# Designing an antibody Fv against ATP synthase subunit delta

The target, ATP synthase subunit delta from Acidobacteriota: MSRRVARPYAVALFEVTQREGVPALREIEGHLAAVSELFRHAPELLRVFEVPSVAPAAKRELVNTIAGTLSLRPEAQRMLIALEHHIRMRYLDEVVAFFRELVDRKEGIVRGRVEVPSRPDGEQVAALERALAVALGVRIELDVKVREELLAGFIVRVGSRVFDGSLLAQVRRFAASAAGE

The starting Fv, with its heavy chain (HC) and light chain (LC) each numbered sequentially: VH: EVQLQESGPSLVKPSQTLSLTCSVTGDSITSNYWSWIRKFPGNKLEYMGYISYSGNTYYHPSLKSRISITRDTSKNQHYLQLSSVTTEDTATYYCANLVNYYWGEGTLVTVSA VL: DIVLTQSPATLSVTPGDSVSLSCRASQSVSKGLHWYQQKSHESPRLLIKYATTLQSGIPSRFSGSGSGTDFTLSINSVETEDFGMYFCQQAYESTLTFGGGTKLEIK

Folding the sequences together gives this model.
Amino acid sequence: MSRRVARPYAVALFEVTQREGVPALREIEGHLAAVSELFRHAPELLRVFEVPSVAPAAKRELVNTIAGTLSLRPEAQRMLIALEHHIRMRYLDEVVAFFRELVDRKEGIVRGRVEVPSRPDGEQVAALERALAVALGVRIELDVKVREELLAGFIVRVGSRVFDGSLLAQVRRFAASAAGE
Amino acid sequence: EVQLQESGPSLVKPSQTLSLTCSVTGDSITSNYWSWIRKFPGNKLEYMGYISYSGNTYYHPSLKSRISITRDTSKNQHYLQLSSVTTEDTATYYCANLVNYYWGEGTLVTVSA
Amino acid sequence: DIVLTQSPATLSVTPGDSVSLSCRASQSVSKGLHWYQQKSHESPRLLIKYATTLQSGIPSRFSGSGSGTDFTLSINSVETEDFGMYFCQQAYESTLTFGGGTKLEIK
């Protein structure tokens, strides 16, 4: 539900800013994420945007104050203004998450998760990322999640794809064959 | 006022892992992007990678096999680990926020037998 | 990787002179080019972002120009505190790269 409401805002922001290059997009994303973090630490500020009896001019002044205090890029400030105008500030966190996903796709990054019974070392994770990158033809970044209820083995999730230990052995053998020949 | 401070050993032996800590004050590492950059003798700067507010990482492709950037949000710290170092890894290491352009003071790490 | 070539490597001037430092990119970076100053034993200090935007707190004698592949940092009437290293950095691709630097030194 929240993704359906947030997506149009993230897409609109991406469409008007994407020609500036990935670092500029990351700057905009980082600025919006800072506002989301502010609302987590001071939820009363977010609630102001949800109260119907607070005048629109007062809500706009709060946006301008936040933008000044955090030195936001104009694009980030305009996004907050749009969310304030449509009474959708509560969706800011989802807008940031979807915008990040769009920027990741522009970088050619696909995010995944590896679920393991105990934390692996960084070289094991890096080796798996390299094997998946060769097999899938994209740059892979894996987040580790420890699942103590797993008795053995591991699960890798990349988008909607799920790889278990035996599938990962096949992926690794494929990647090693492509790289080592 | 955001401040970044690097800490860790100044001398590391070849083949060991270089480990550095960046301590951040005045901002939360669960917001923004936090990077590592190093400056070699001869003033060559190299971007190493970042960890984001969501915990996602990016690594320079040339370092991908040896680098790890992690964080501890309860300590407001992020960490650089660089494995299998050689004398060519001798450099001044900086942590930085390249969204708001904050840099740490830098710490010299010498790799020598 | 986008290679940034700075010239000259060293520039010797007298305080009061006006100077220009060059940065050339191996491919277009649009306006995604930053300029830093780094003095001995200090961390880099941002001067100009996105080719032309003066960072808050930086003296107006600094200015930037250019787009695409050719960029210039200009210092109008160099002051004694301006001597040091100057680096360009591209902020167009995710793999950020830096130029080799120009040393601005007293003649």
């Amino acid at each position: 539900m929240s993704r359906r409401v947030a997506r149009p805002y993230a897409v609109a922001l991406f469409e008007v800013t994407q020609r500036e290059g990935v670092p500029a997009l990351r700057e905009i994303e980082g600025h919006l994420a800072a506002v989301s973090e502010l609302f987590r630490h001071a939820p009363e500020l977010l609630r102001v945007f949800e109260v119907p009896s607070v005048a629109p001019a007062a809500k706009r002044e709060l946006v301008n104050t936040i933008a000044g205090t955090l030195s936001l890029r104009p694009e980030a400030q305009r996004m907050l203004i749009a969310l304030e105008h449509h009474i959708r500030m509560r969706y800011l966190d989802e807008v940031v998450a979807f915008f990040r996903e769009l920027v990741d796709r522009k970088e050619g990054i696909v995010r995944g998760r590896v679920e393991v019974p105990s934390r692996p070392d960084g070289e094991q994770v890096a080796a798996l990322e390299r094997a998946l990158a060769v097999a899938l033809g994209v740059r892979i970044e894996l987040d580790v999640k420890v699942r103590e209820e797993l008795l053995a083995g591991f699960i890798v999730r990349v988008g909607s794809r799920v790889f278990d230990g035996s599938l990962l052995a096949q992926v690794r053998r494929f990647a090693a064959s492509a790289a080592g020949e | 006022e955001v401040q970044l401070q690097e800490s860790g050993p100044s001398l590391v032996k070849p083949s060991q892992t270089l480990s550095l800590t960046c301590s951040v004050t005045g901002d939360s590492i669960t917001s923004n992007y936090w990077s590592w950059i190093r400056k070699f003798p001869g003033n060559k700067l190299e971007y190493m990678g970042y960890i984001s507010y969501s915990g996602n990482t990016y690594y320079h492709p040339s370092l991908k096999s040896r680098i790890s950037i992690t964080r501890d949000t309860s300590k407001n710290q992020h960490y650089l680990q660089l494995s299998s170092v050689t004398t060519e890894d001798t450099a001044t290491y900086y942590c930085a926020n390249l969204v708001n352009y904050y840099w740490g003071e830098g710490t010299l790490v010498t790799v020598s037998a | 990787d986008i290679v940034l070539t700075q010239s000259p490597a060293t520039l010797s001037v007298t305080p009061g002179d006006s100077v220009s430092l060059s940065c050339r990119a191996s491919q277009s970076v649009s306006k995604g080019l930053h300029w830093y100053q780094q003095k001995s034993h200090e961390s880099p200090r941002l001067l100009i972002k996105y080719a032309t935007t003066l960072q808050s707190g930086i003296p107006s004698r600094f200015s930037g120009s250019g787009s695409g592949t050719d960029f210039t940092l200009s210092i109008n009437s160099v002051e004694t505190e301006d001597f040091g290293m100057y680096f360009c950095q591209q902020a167009y691709e995710s793999t950020l790269t830096f130029g080799g630097g120009t040393k601005l030194e007293i003649k």

All structures and binding outcomes here are computed predictions, not measurements.

## HC N100A + LC E93D + LC S94H

Might this triple variant be expected to bind more poorly than the starting Fv?

Yes, poorer binding is expected. Originally, HC Asn100 hydrogen-bonds to target His31, LC Glu93 grazes target Pro23, and LC Ser94 hydrogen-bonds to target Glu107. The variant cannot be placed reliably on the target, and no single swap can be blamed. The starting Fv remains the working design.

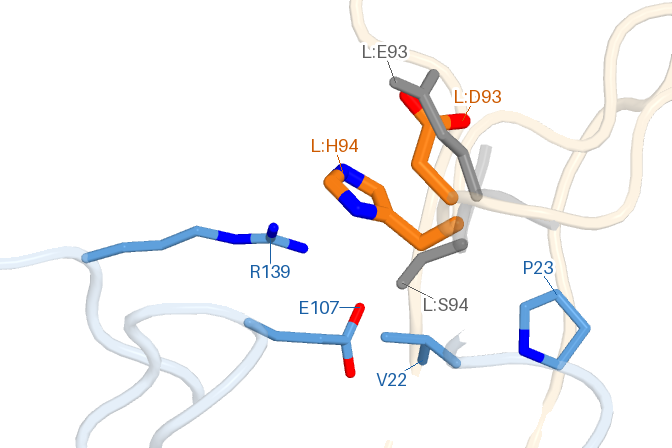
LC S94H and LC E93D near target Pro23 and Glu107, with old side chains gray, new ones orange and target residues blue. In every panel, a dashed line is a polar contact in that particular model; the text follows the consensus of the predictions, so the two can differ.

## HC N56Q + LC Y92L + LC E93V

Could you say whether the binder should attach better after these swaps?

No, it should attach far less well, so they are dropped. HC Asn56 normally rests against target Arg111, while LC Tyr92 lies on target Glu20 and Gly21 and shares a backbone hydrogen bond with target Val22. Losing that ring may matter, but the swaps are confounded and the new binding geometry is uncertain.

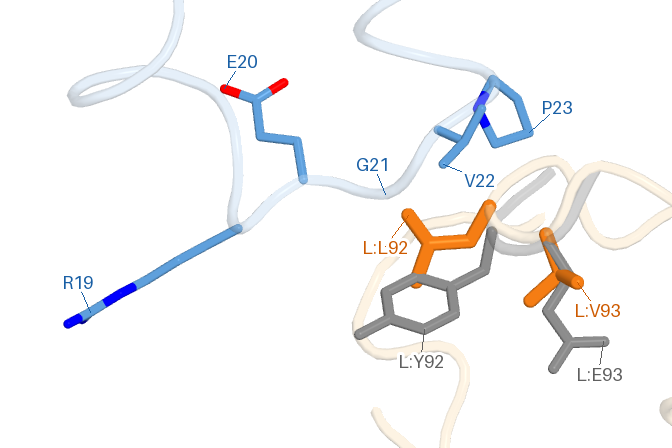
LC Y92L and LC E93V, overlaid on the earlier pose, beside target Glu20, Gly21, Val22 and Pro23.

## LC L96P

How does predicted affinity change with LC L96P?

It falls steeply, and leucine stays. LC Leu96, in CDR-L3, makes a nonpolar contact with target Pro23. No dependable complex emerges with proline, which has less reach and may also distort the loop by restricting its backbone.

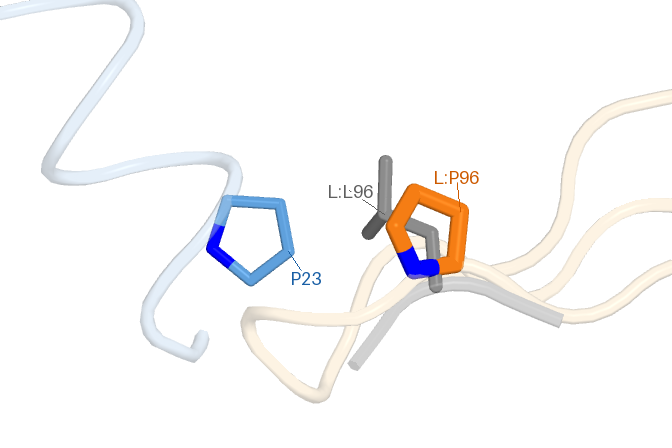
LC L96P beside target Pro23.

## HC Y33G

Is predicted binding better after HC Y33G, or not?

It is much worse, so tyrosine is kept. In CDR-H1, HC Tyr33 lies across Arg26, Glu29 and Gly30 of a target helix and hydrogen-bonds to that glutamate. Glycine offers neither ring nor hydroxyl, which probably explains why the variant finds no convincing fit.

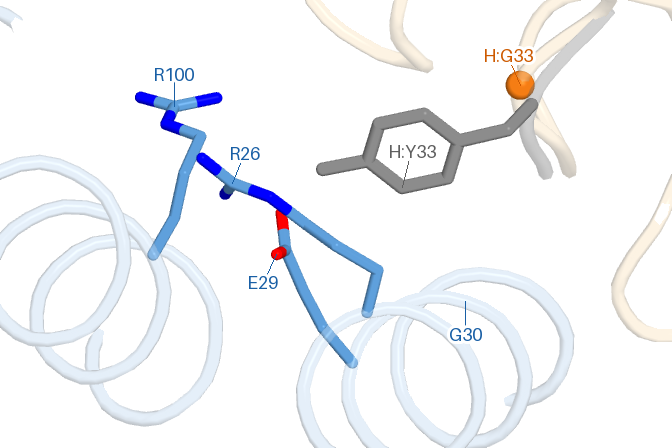
HC Y33G, overlaid on the earlier pose, with target Arg26, Glu29 and Gly30.

## LC E93T

Might the LC E93T variant be expected to bind more poorly?

No; it should bind better, and it becomes the working design. Both side chains only brush target Pro23. Elsewhere, HC Tyr53 takes over from HC Ser54 in hydrogen-bonding to target Arg100, and HC Ser31 leaves target Ala34.

These contacts do not clearly explain the gain. Removing a negative charge may suit CDR-L3, since this loop meets target Glu20 and Glu107. The earlier valine also removes that charge, but its companion swaps could mask any benefit.

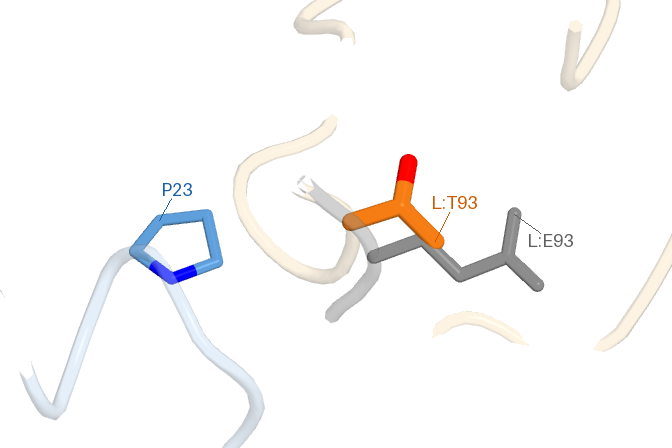
LC E93T beside target Pro23.

## LC S94D

Can you say whether the binder should attach better after LC S94D?

No, far weaker attachment is predicted, and the swap is discarded. LC Ser94 sits against target Glu107 and hydrogen-bonds to it. Aspartate would replace a hydroxyl with a negative charge beside that carboxylate. Repulsion is plausible, although the variant's placement is too uncertain to show it.

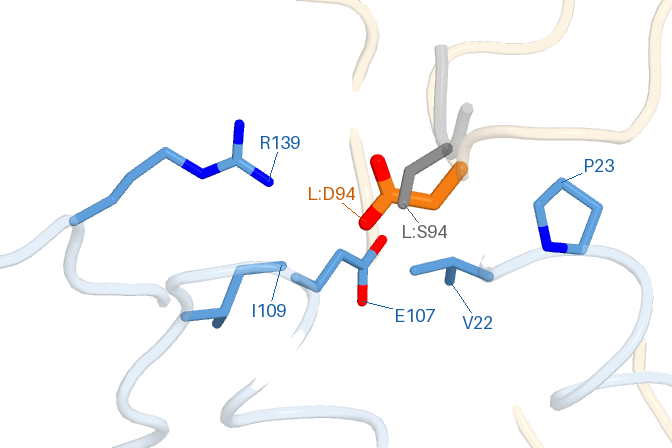
LC S94D, overlaid on the earlier pose, near target Glu107, Ile109 and Arg139.

## LC S94L

What change in predicted affinity results from LC S94L?

Predicted affinity falls sharply, so serine stays. Leucine is uncharged, which means repulsion cannot be the whole story here. Its larger side chain cannot hydrogen-bond to target Glu107, suggesting that serine's size and hydroxyl both matter, though there is no trustworthy complex to inspect.

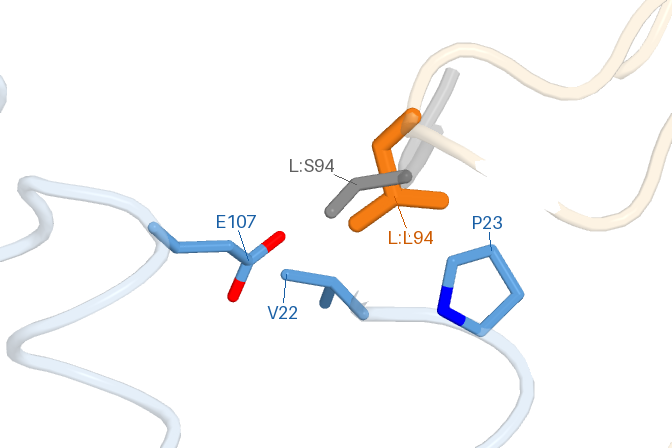
LC S94L with target Val22, Pro23 and Glu107.

## HC G55P

Is modelled binding better after HC G55P, or not?

Not better; it is about the same, and glycine is retained. Either residue at this CDR-H2 position only skims target Asp143. LC Tyr50 gains packing against target Arg73, with no evident benefit. The loop seems to tolerate a stiffer backbone here.

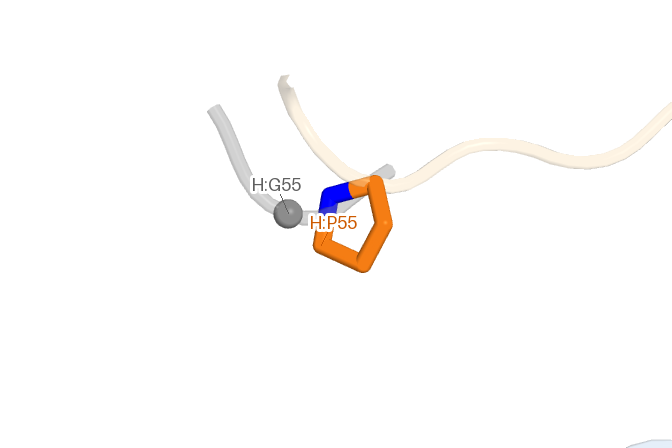
HC G55P, with no target residue close enough to draw.

## HC S54N + LC S94D + LC L96F

Might this combination be expected to bind more poorly?

Yes, much poorer binding is expected, and it is set aside. In the working design, HC Ser54 just reaches target Arg100, LC Ser94 bonds to target Glu107, and LC Leu96 meets target Pro23. The new contacts are unresolved. LC S94D alone causes a large predicted loss, so this variant says little about the other two swaps.

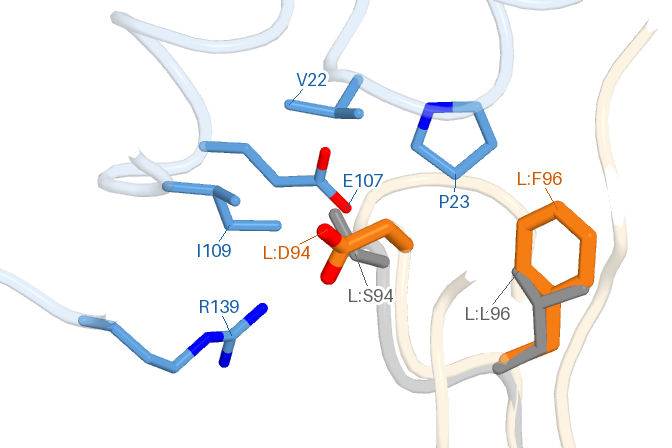
LC S94D and LC L96F, overlaid on the earlier pose, near target Pro23 and Glu107.

## HC N56Y

Would you expect the binder to attach better after HC N56Y?

No, it should attach less well, so asparagine remains. HC Asn56, in CDR-H2, leans on Arg111 in a target strand. Tyrosine keeps that contact and also reaches target Asp143. The contacts leave the loss unexplained: touching more of the target need not improve a design.

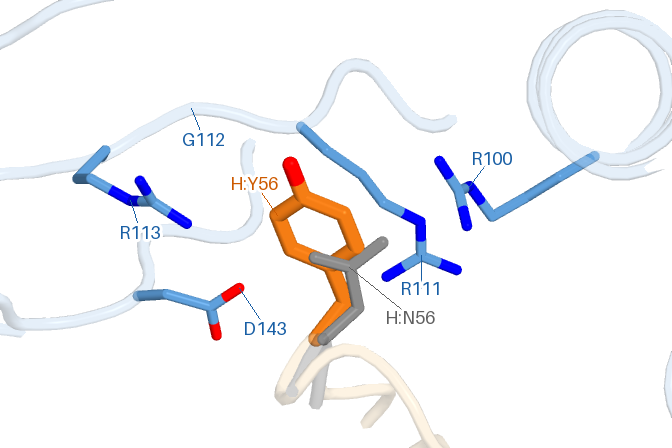
HC N56Y near target Arg100, Arg111 and Asp143.

## HC V99F

How would you describe the change in predicted affinity from HC V99F?

Predicted affinity rises, and the swap joins LC E93T in the working design. HC Val99, in CDR-H3, contacts target Glu27, whereas phenylalanine covers target Arg26 too. LC Tyr50 also settles against target Arg73. Arginine and glutamate have nonpolar stems beneath their charged tips, and a broad ring probably covers these better than valine does.

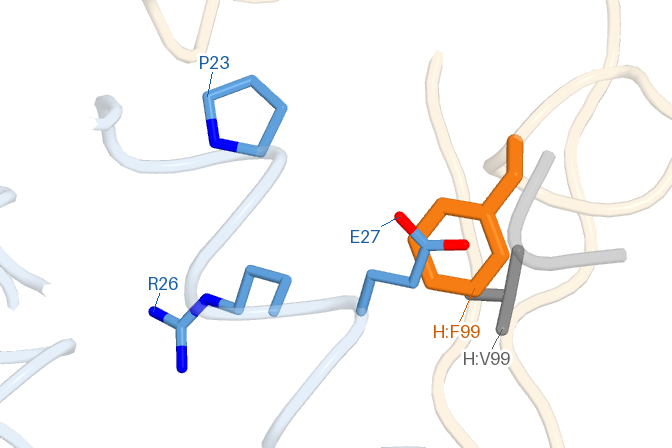
HC V99F, with the old binder overlaid on the new pose, beside target Pro23, Arg26 and Glu27.

## LC S94D with HC Phe99 present

Is predicted binding better after LC S94D in this setting, or not?

It is worse, and serine is kept. Aspartate forms a salt bridge with target Arg26 and a backbone-mediated hydrogen bond with target Glu107, but brings its charge close to that glutamate. Meanwhile, HC Tyr50 gains a hydrogen bond to target Arg26, and LC Tyr50 loses its hold on target Arg73. The repulsion and lost contacts apparently outweigh the gains.

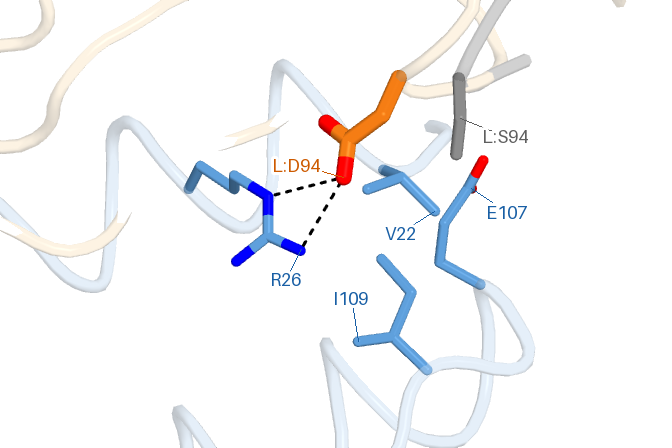
LC S94D with target Arg26, Glu107 and Ile109.

## HC Y58R + LC K31N + LC L96F

Might this variant be expected to bind the target more poorly?

No; it should bind better, and all three swaps enter the working design. HC Tyr58, in CDR-H2, rests on target Arg139. Its arginine replacement lies against target Ile109 and forms salt bridges with target Glu107 and Glu141, despite nearby positive charges on target Arg26, Arg111 and Arg139. In CDR-L1, LC Asn31 grazes target Glu20, where lysine has no steady contact. LC Phe96 preserves leucine's contact with target Pro23.

Elsewhere, HC Tyr33 gains a hydrogen bond to the backbone of target Arg26, and HC Thr30 and Ser31 engage target Glu37, while some LC packing is lost. The salt bridges are an appealing explanation, but no variant isolates their contribution.

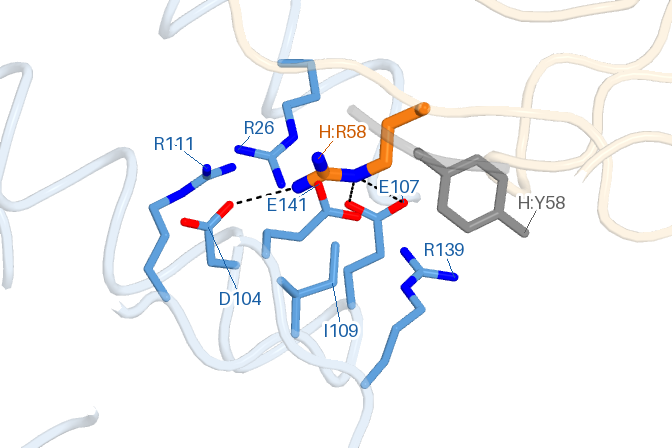
HC Y58R among target Glu107, Ile109, Arg139 and Glu141.

## LC S94D with HC Arg58 present

Could you say whether the binder should now attach better after LC S94D?

No, weaker attachment is predicted, so the working design stands. Serine's hydrogen bond to target Glu107 gives way to two neighboring negative charges. Aspartate fares worse in every background tried, consistent with a local charge mismatch.

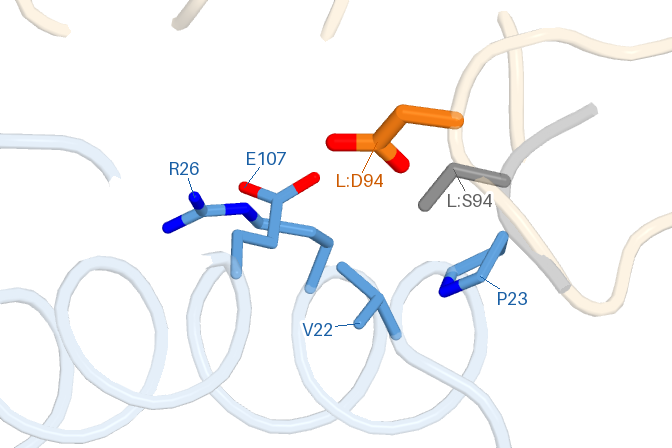
LC S94D near target Pro23, Arg26 and Glu107.

## HC Y50F

What happens to predicted affinity with HC Y50F?

It falls, and tyrosine stays. HC Tyr50, in CDR-H2, makes only glancing contact with target Arg26. Phenylalanine has no steady target contact, although HC Arg58 gains packing against target Glu141. Since only a hydroxyl is removed, that group may help organize this charged patch more than its faint contact suggests.

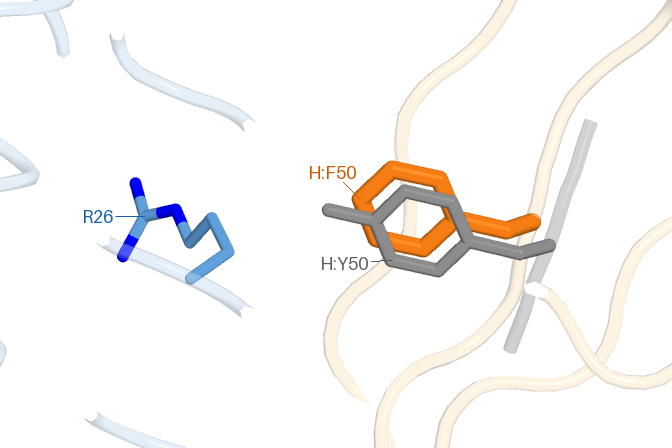
HC Y50F beside target Arg26.

## HC Y53W

Is computed binding better after HC Y53W, or not?

It is far worse, and the swap is rejected. HC Tyr53, in CDR-H2, fits against target Glu29 and Ala33 and hydrogen-bonds to the glutamate. Tryptophan lies against target Arg100 instead. HC Tyr33 and Tyr101 pick up contacts, but HC Thr30 and Ser31 lose target Glu37, and HC Tyr33 loses its bond to the target backbone. The larger ring probably disturbs how the HC sits along the helix.

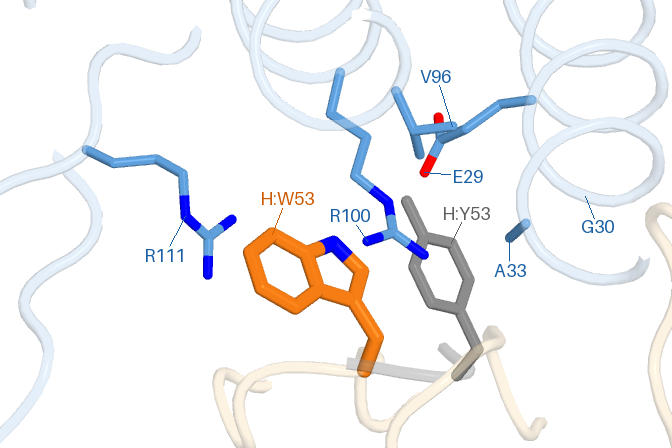
HC Y53W with target Glu29, Ala33, Val96 and Arg100.

## LC S94H

Might LC S94H alone be expected to weaken binding?

Yes, far poorer binding is expected, and serine remains. The variant has no well-defined placement. Histidine can donate a hydrogen bond, as serine does to target Glu107, so its bulk or geometry is the likelier problem.

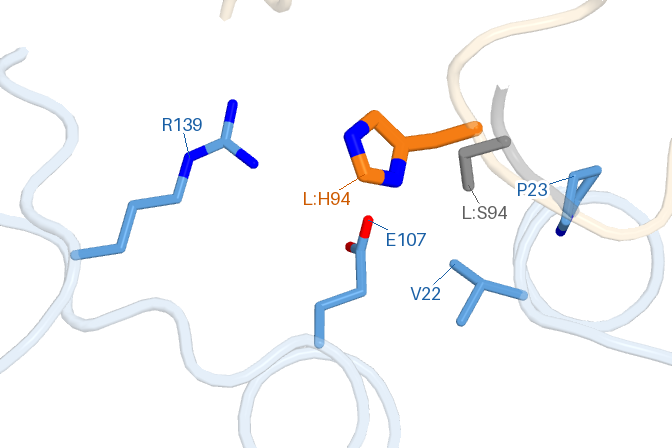
LC S94H near target Val22, Pro23 and Glu107.

## The resulting design

The best design carries HC Y58R + HC V99F + LC K31N + LC E93T + LC L96F. It is predicted to bind far better than the start, with moderate confidence in its modelled interface.

Its sequence: VH: EVQLQESGPSLVKPSQTLSLTCSVTGDSITSNYWSWIRKFPGNKLEYMGYISYSGNTRYHPSLKSRISITRDTSKNQHYLQLSSVTTEDTATYYCANLFNYYWGEGTLVTVSA VL: DIVLTQSPATLSVTPGDSVSLSCRASQSVSNGLHWYQQKSHESPRLLIKYATTLQSGIPSRFSGSGSGTDFTLSINSVETEDFGMYFCQQAYTSTFTFGGGTKLEIK

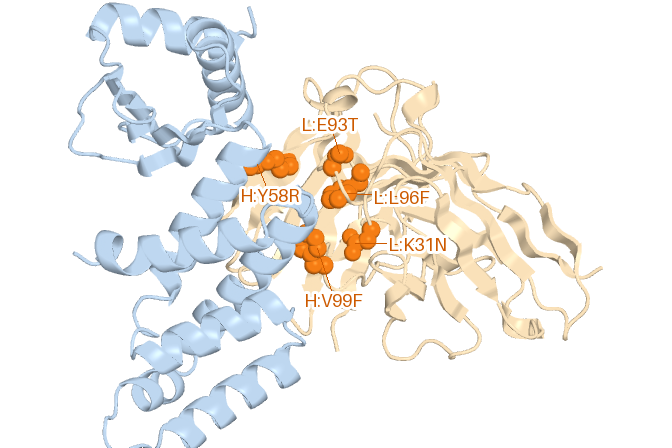
The whole final complex, with the target pale blue, the binder pale orange and side chains that differ from the start as orange spheres.

## What this target wants from a binder

Along the target helix bearing Pro23 through Ala33, the predictions favor particular aromatic side chains: tyrosine at HC 33 and 53, for packing and hydrogen bonding, and phenylalanine at HC 99. They also prefer HC Tyr50 with its hydroxyl intact. Leucine or phenylalanine at LC 96 covers target Pro23. HC Thr30, HC Ser31 and LC Tyr50 add contacts, although no swap tests them.

Around target Glu107, they favor a small, neutral hydrogen-bond donor, serine, at LC 94, and threonine over glutamate at LC 93. HC Arg58 pairs with target Glu107 and Glu141, but its support comes only from a combined variant. Asparagine at HC 56 suits target Arg111 better than tyrosine does.

The predictions argue against negative charge or bulk at LC 94, proline at LC 96, stripping the side chain from HC 33, and enlarging HC 53 to tryptophan.